Scientist: The starting design is a nanobody against TAC, a phage tail assembly chaperone from Eubacteriales, with each chain numbered sequentially.

Target: MSSIDFNLREKKYLTITLNNEKKTTIMVLSPSKKVMNKLVRIKDLIGNESKDISEDEQINLLYETCSIVMSRNKGGITIEKELLEEIFDIDDVQFFLNKYMEFVGSRIKGKN

Starting binder: EVQLVESGGGLVQAGGSLRLSCVASGIFFVPLHEAWYRQPPGNERDWVATILLTSPKYADSVKGRFTVSRDNAKNTLYLQMNSLEPEDTATYYCWDRGENIWGQGTLVTVSS

Backbone model:
């Protein structure tokens, strides 16, 4: 009898260390299809003047997305949006999301 | 590695208009906090405009004449320059604050 345990599959992750007092370190996994779809939709909404979404709503959505992405990690640790609102400025948000997308894109090398 | 490439510069008569583009290339997803700077011949690099999400700010010398905008789906930052004056002659650079990267510049020459 054979079995497959998807938890044992070799997976790549992005290791990050947060700038909170504990210096929380997590190994963030690649996005599920559901998370990836959210990332694509947020890119369309953020920074587009023709969308009826306020700047405050855009900022809130960005922090929420960082929380969702980071909370998909090897240790199963929830990274609360409120924590990120306390420790990240908007440049940290952009830096994380860009590095995460670089990590995702490196798994699909040769995208030209 | 993300790279920024400016284009759209050229020679234009006073009173004319130009639209500059700054395209992010490579694996990249969400530019949130970006700016335009310019360097007049023989001078230091001066701030022109900043955009955070959809909220622009402008130097007094260009307010009302220049408009910054972004199309995040195309990873492109724009600078619409109207009512150009000879004093606007400079090499124009885009800067992404989140990644702290600069483009190579595009030359704008305004003749009287």
């Amino acid at each position: 009898m054979s079995s497959i345990d998807f938890n044992l599959r070799e997976k790549k992750y992005l290791t990050i260390t947060l700038n909170n007092e504990k210096k929380t370190t997590i190994m963030v996994l690649s996005p599920s299809k559901k998370v990836m779809n959210k990332l694509v939709r947020i890119k369309d909404l953020i920074g587009n003047e023709s969308k009826d979404i306020s700047e405050d709503e855009q900022i809130n959505l960005l922090y929420e997305t960082c929380s969702i992405v980071m909370s998909r990690n090897k240790g199963g640790i929830t990274i609360e949006k409120e924590l990120l609102e306390e420790i990240f400025d908007i440049d940290d948000v952009q830096f994380f999301l860009n590095k995460y997308m670089e990590f995702v894109g490196s798994r699909i090398k040769g995208k030209n | 590695e993300v790279q920024l490439v400016e284009s759209g510069g050229g020679l234009v008569q006073a009173g004319g208009s130009l639209r500059l583009s700054c395209v992010a290339s490579g694996i990249f997803f969400v530019p949130l906090h970006e700016a335009w700077y310019r360097q007049p011949p023989g001078n230091e690099r001066d701030w022109v405009a900043t955009i955070l999400l959809t909220s622009p700010k402008y130097a007094d010398s260009v307010k009302g004449r220049f408009t910054v905008s972004r199309d995040n789906a195309k990873n492109t930052l724009y600078l619409q320059m109207n009512s150009l004056e000879p004093e606007d002659t400079a090499t124009y650079y885009c800067w992404d604050r989140g990644e702290n990267i600069w483009g190579q510049g595009t030359l704008v020459t305004v003749s009287s």

How does it sit?

Colleague: It lies across a mostly helical surface. In CDR1, binder L32 meets target L62, I90 and Q94, while the loop's backbone hydrogen-bonds to target K43, Q94 and N98. CDR2 rests near target E55 and I59, and CDR3 reaches target D91, Q94 and N98. All structures and binding effects here are computed estimates, untested by experiment.

Scientist: Taking that design as the reference, does T54I in CDR2 make the association less stable?

Colleague: No, predicted stability is about the same. Isoleucine keeps threonine's contact with target G47 and also touches target E55, but a greasy group probably gains little beside a carboxylate. T54 stays.

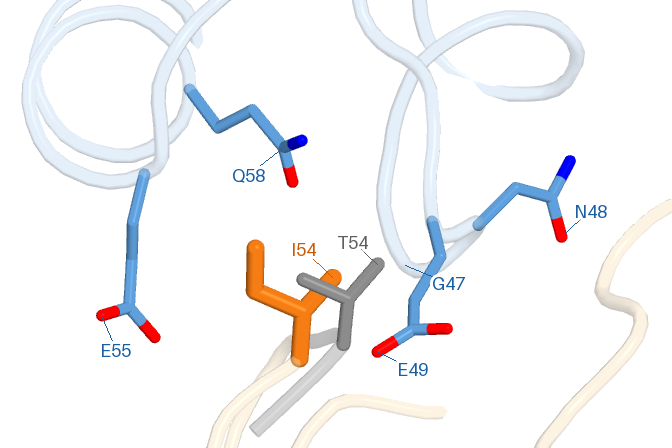
T54I near target G47, E55 and Q58, with the old side chain gray, the new one orange and target residues blue. Only one of the repeated predictions is pictured each time, with dashes for its possible hydrogen bonds; a bond that most other predictions lack is treated as absent in the text.

Scientist: Does the variant combining P31M in CDR1 and L53M in CDR2 bind more tightly than the reference?

Colleague: Yes, it is predicted to, and it becomes the reference. Either residue at binder position 31 only grazes target Q94. At 53, leucine meets target E55 and I59, whereas the longer, flexible methionine reaches E55, Q58, L62 and I90. Binder F29 and T54 also gain hydrogen bonds, to target N98 and E55 respectively. With both mutations arriving together, neither can take the credit.

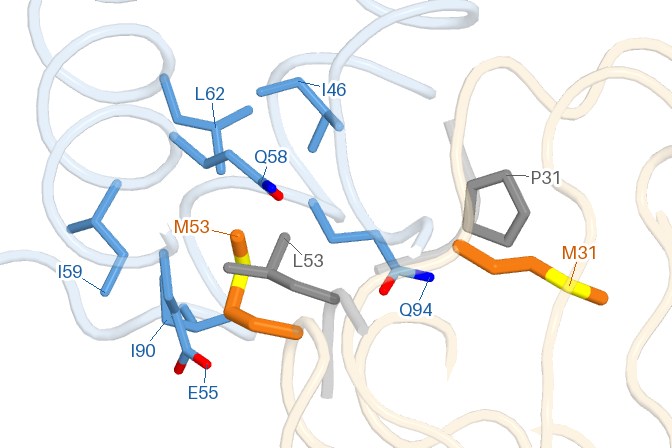
P31M and L53M with target E55, Q58, I59, L62, I90 and Q94.

Scientist: Does F29P in CDR1 improve complementarity?

Colleague: No, modeled binding is about unchanged, so F29 stays. Its ring lies against target L39, K43, L97, N98 and M101. Proline gives that up and, lacking an amide hydrogen, keeps the backbone bond to K43 but not to N98. New contacts may compensate, including binder F28 with target M101 and binder E34 with target Q94.

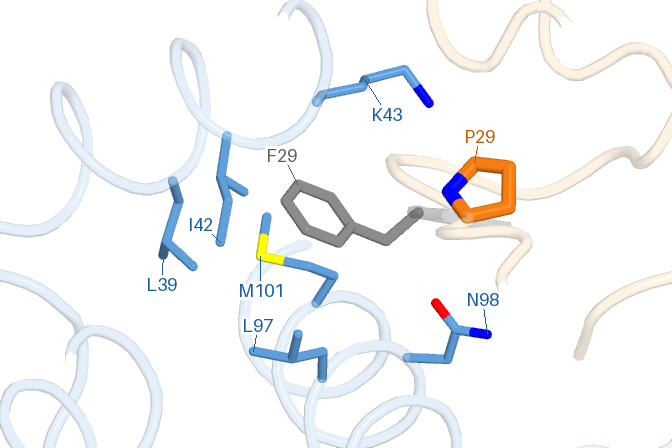
F29P with target L39, K43, L97, N98 and M101.

Scientist: Is the D96Y variant, in CDR3, a weaker or stronger partner?

Colleague: Apparently neither, by prediction. Aspartate hydrogen-bonds to target Q94, while tyrosine leans on it and bonds to target N98. Binder F28 gains contacts, but binder H33 and N75 lose hydrogen bonds to target Q94 and K43. It looks like an even trade, and D96 stays.

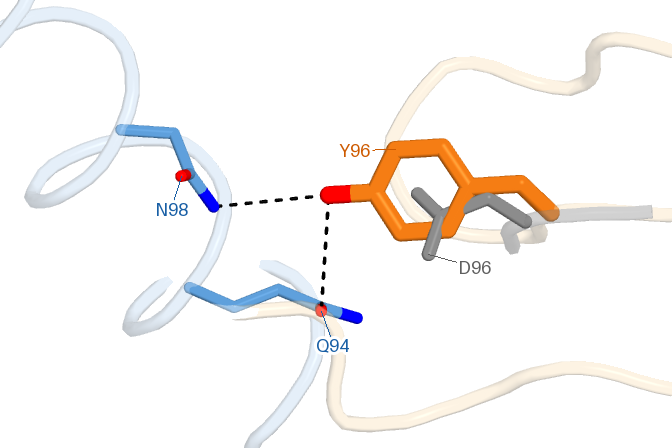
D96Y beside target Q94 and N98.

Scientist: What is the net effect of E99L, also in CDR3?

Colleague: A predicted gain in binding, so it joins the reference. In the previous reference, glutamate only skims target Q94, F95, N98 and K99. Leucine settles against F95 and N98, and binder E34 gains a hydrogen bond to target Q94. A nonpolar side chain plausibly suits the aromatic F95 better than a charge that is costly to strip of water.

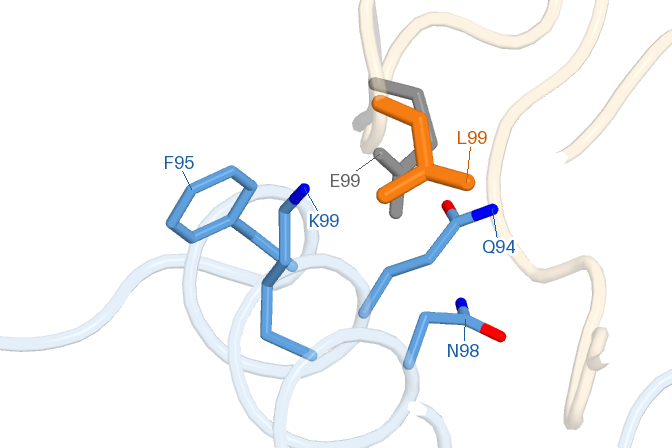
E99L with target Q94, F95, N98 and K99.

Scientist: Does G26L in CDR1 make the association less stable?

Colleague: Yes, it is computed to be less stable, and G26 stays. Glycine has no lasting target contact, and leucine reaches target M101 and E102. But binder I27 leaves target G105, and binder F28 replaces F29 against target L39 and K43. Glycine may permit a loop shape that leucine disturbs.

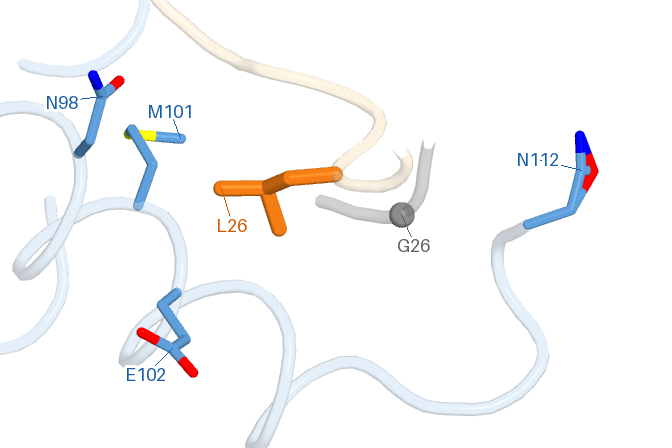
G26L near target N98, M101 and E102.

Scientist: Does the V30L variant, in the same loop, bind more tightly?

Colleague: No, predicted binding is essentially unchanged. The side chain trades target L97 for I46, one hydrophobic neighbor for another, and the backbone bonds to target Q94 and N98 persist. Those may matter more than the exact side chain. V30 is kept.

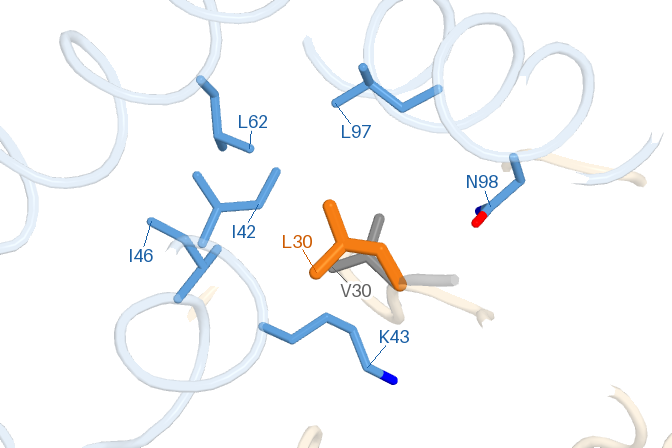
V30L among target I46, L97 and N98.

Scientist: Does F29G improve complementarity?

Colleague: No, modeled binding worsens, and F29 remains. Glycine keeps the backbone bonds to target K43 and N98 but vacates the patch around target L39, I42, L97 and M101. Proline also removed the aromatic ring and was tolerated in an earlier reference, so lost packing is probably only part of the story. Glycine may also leave the loop too flexible.

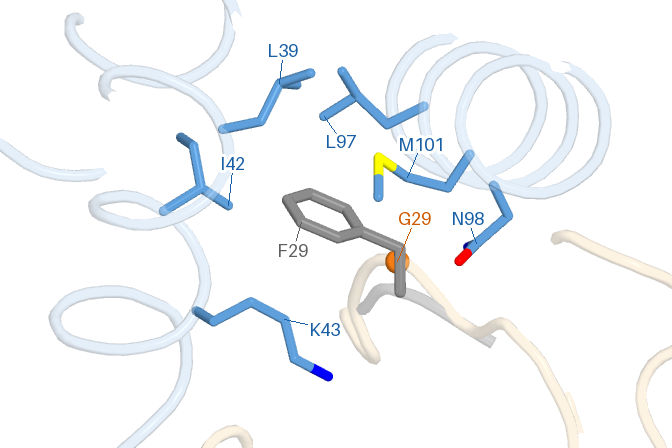
F29G with target L39, I42, K43, L97 and M101.

Scientist: Is the M53L variant, restoring the original CDR2 residue, a weaker or stronger partner?

Colleague: Neither, the prediction suggests, and M53 stays. Leucine retains target E55 and I59 but no longer reaches Q58, L62 or I90. Methionine's wider reach therefore seems dispensable here. That raises the possibility that P31M contributed to the earlier gain, though its contacts don't show how.

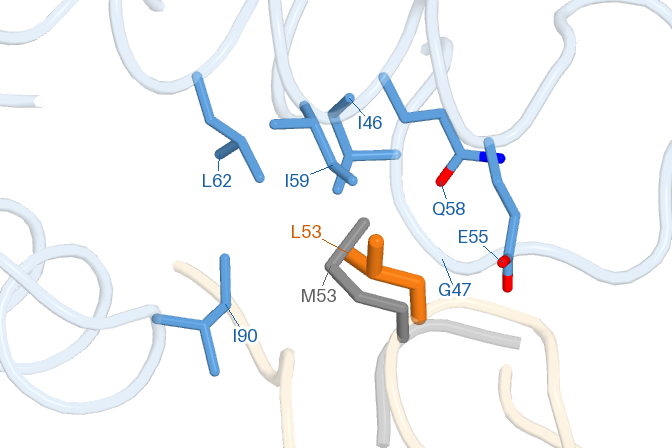
M53L with target E55, Q58, I59, L62 and I90.

Scientist: What is the net effect of L32T in CDR1?

Colleague: No net effect is predicted, so L32 is retained. Threonine loses leucine's contacts with target L62 and I90, but keeps the backbone bond to target Q94 and adds a side-chain bond to it. Binder E34 loses its own bond to that glutamine, and binder L52 leaves target I90. The new polar contact may help offset these losses.

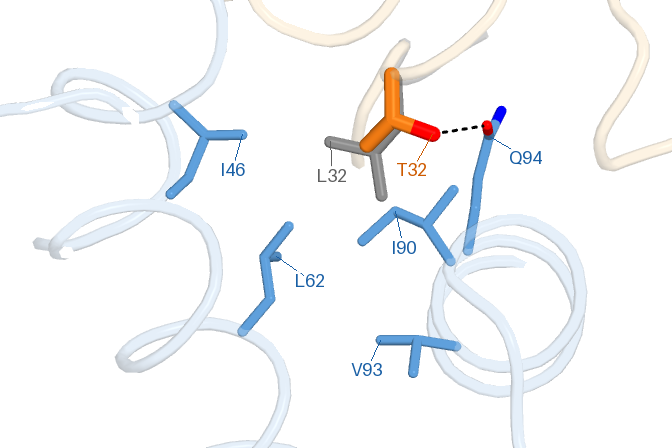
L32T with target L62, I90 and Q94.

Scientist: Does D96S make the association less stable?

Colleague: No, computed stability is about the same. Serine hydrogen-bonds to target Q94 as aspartate does, and binder L32 picks up target V93. With tyrosine also tolerated, a negative charge seems unnecessary here. The reference keeps D96.

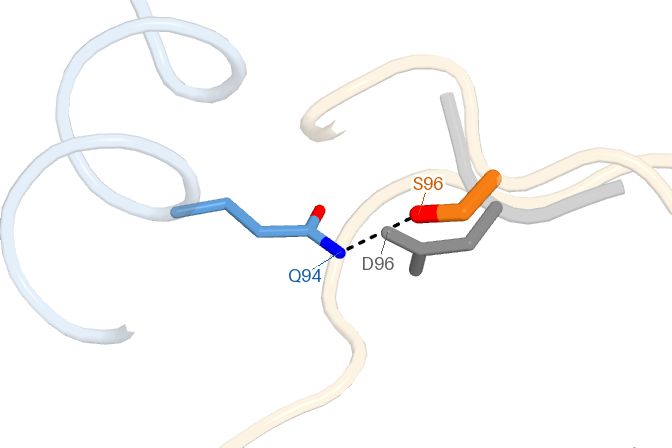
D96S beside target Q94.

Scientist: Does the R97Y variant, in CDR3, bind more tightly?

Colleague: No, binding is expected to be essentially unchanged, and R97 stays. Arginine forms a salt bridge with target D91, which tyrosine hardly reaches. Binder framework residue N72 also loses hydrogen bonds to target I46 and N48. The contacts don't explain why these losses cost so little.

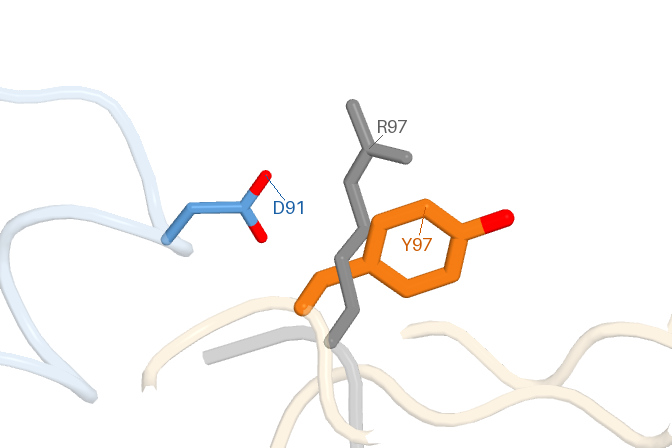
R97Y beside target D91.

Scientist: Does L32W improve complementarity?

Colleague: No, predicted binding is far worse, and L32 remains. Tryptophan adds target I46 and I59 to leucine's neighbors, but the backbone bonds from binder positions 32 and 33 to target Q94 both disappear. Binder L52 and M53 also lose target I90 and L62, respectively. Since the smaller threonine was tolerated, the likely problem is bulk that pushes the backbone out of place.

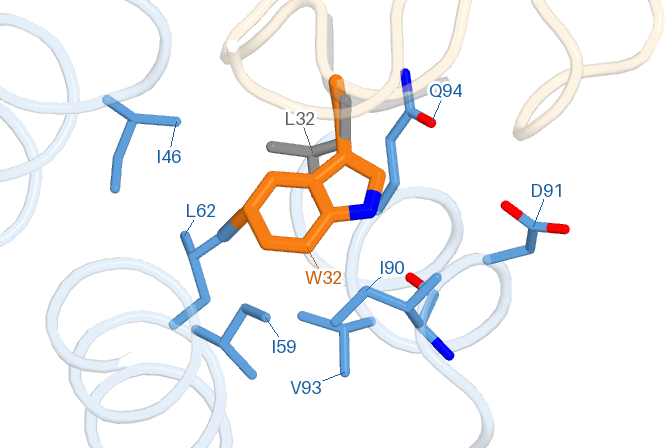
L32W among target I46, I59, L62, I90 and Q94.

Scientist: Is the variant with F28G in CDR1 and S55Y in CDR2 a weaker or stronger partner?

Colleague: Weaker, it appears from the model, so neither mutation is kept. Binder F28 rests on target N98, which glycine only brushes. Binder S55 hydrogen-bonds to target E55, while tyrosine finds no stable partner. Binder F29 also loses its packing against target L39, K43 and L97. Either mutation, or both, could be responsible.

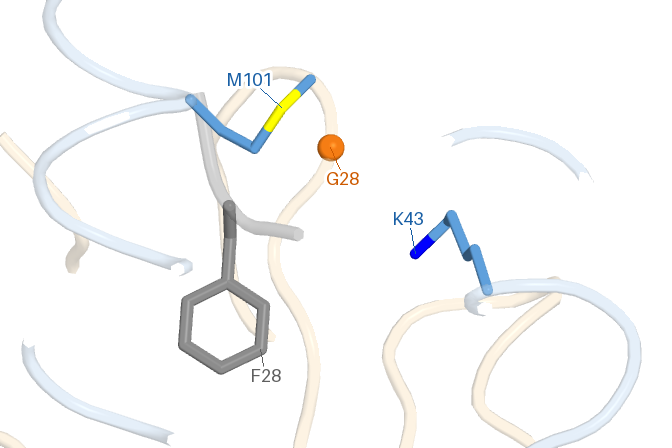
F28G near target K43 and M101, with the old binder superimposed on the new pose.

Scientist: What is the net effect of G98A in CDR3?

Colleague: A net gain in predicted binding, making this variant the reference. Glycine sits only loosely by target D91, Q94 and F95. Alanine's methyl group fits against D91 and Q94, and binder H33 gains packing against target D91. The methyl probably fills a small gap and may also steady the loop.

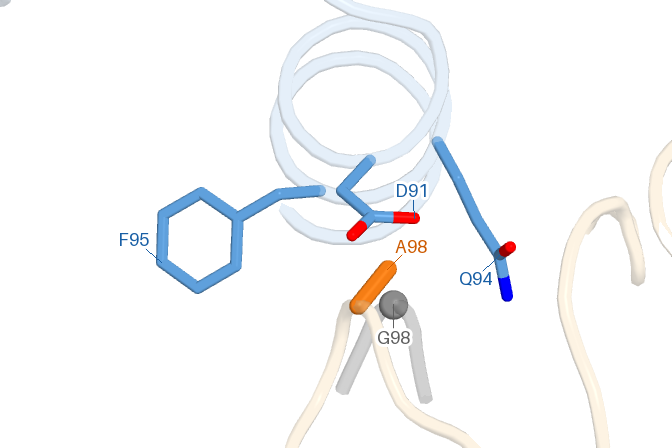
G98A with target D91, Q94 and F95.

Scientist: Does F28V make the association less stable?

Colleague: Yes, it is predicted to be less stable, so F28 stays. In this reference, both phenylalanine and valine touch the target only lightly, near K43 and N98. Yet with valine, binder V30 and E34 lose hydrogen bonds to target Q94, and binder L99 leaves target N98. The ring may support the loop's shape, which would also fit the weaker prediction for the variant containing F28G.

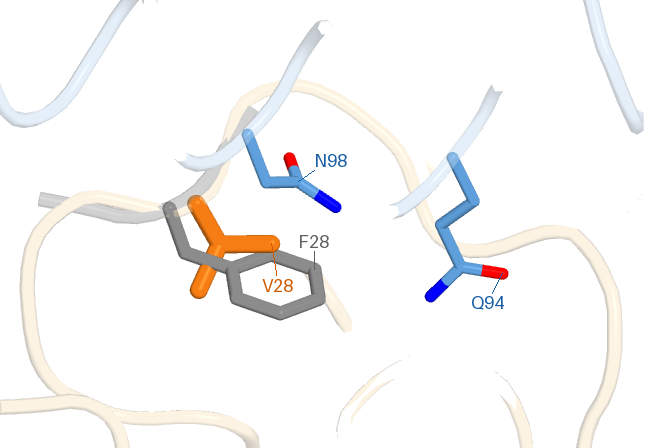
F28V near target Q94 and N98.

Scientist: Which design comes out best overall?

Colleague: The one carrying P31M, L53M, G98A and E99L. It is predicted to bind far better than the starting design, with a confidently modeled interface.

Its sequence is: EVQLVESGGGLVQAGGSLRLSCVASGIFFVMLHEAWYRQPPGNERDWVATILMTSPKYADSVKGRFTVSRDNAKNTLYLQMNSLEPEDTATYYCWDRALNIWGQGTLVTVSS

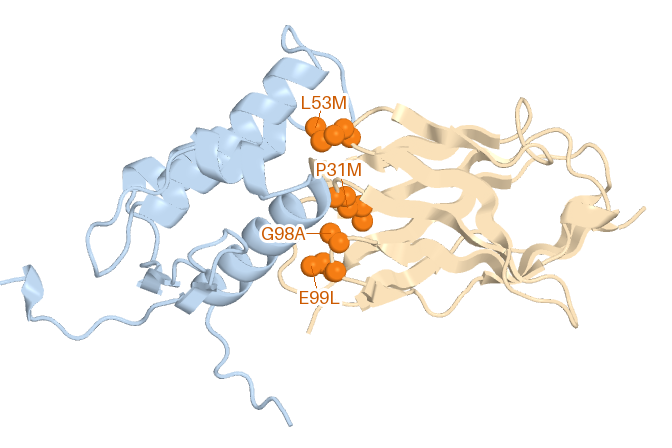
The final complex, with the target pale blue, the binder pale orange and side chains that differ from the start as orange spheres.

Scientist: So what does this target want from a binder?

Colleague: The predictions favor a CDR1 whose backbone, at binder positions 29, 30, 32 and 33, can hydrogen-bond to target K43, Q94 and N98. They favor keeping glycine at 26 and phenylalanine at 28, apparently for loop shape. At 29, phenylalanine covers the patch around target L39, L97 and M101, though proline is tolerated. Position 32 suits a modest side chain such as leucine or threonine.

In CDR2, methionine or leucine serves at binder position 53, beside target I59, and the best design keeps hydroxyl groups at 54 and 55 facing target E55. In CDR3, the models favor alanine at 98, against target D91 and Q94, and hydrophobic leucine at 99, against target F95. The charges at binder positions 96 and 97 each appear optional.

They disfavor leucine at binder position 26, valine at 28, glycine at 29, F28G combined with S55Y, and above all tryptophan at 32, where extra contacts come at the expense of the backbone bonds to target Q94.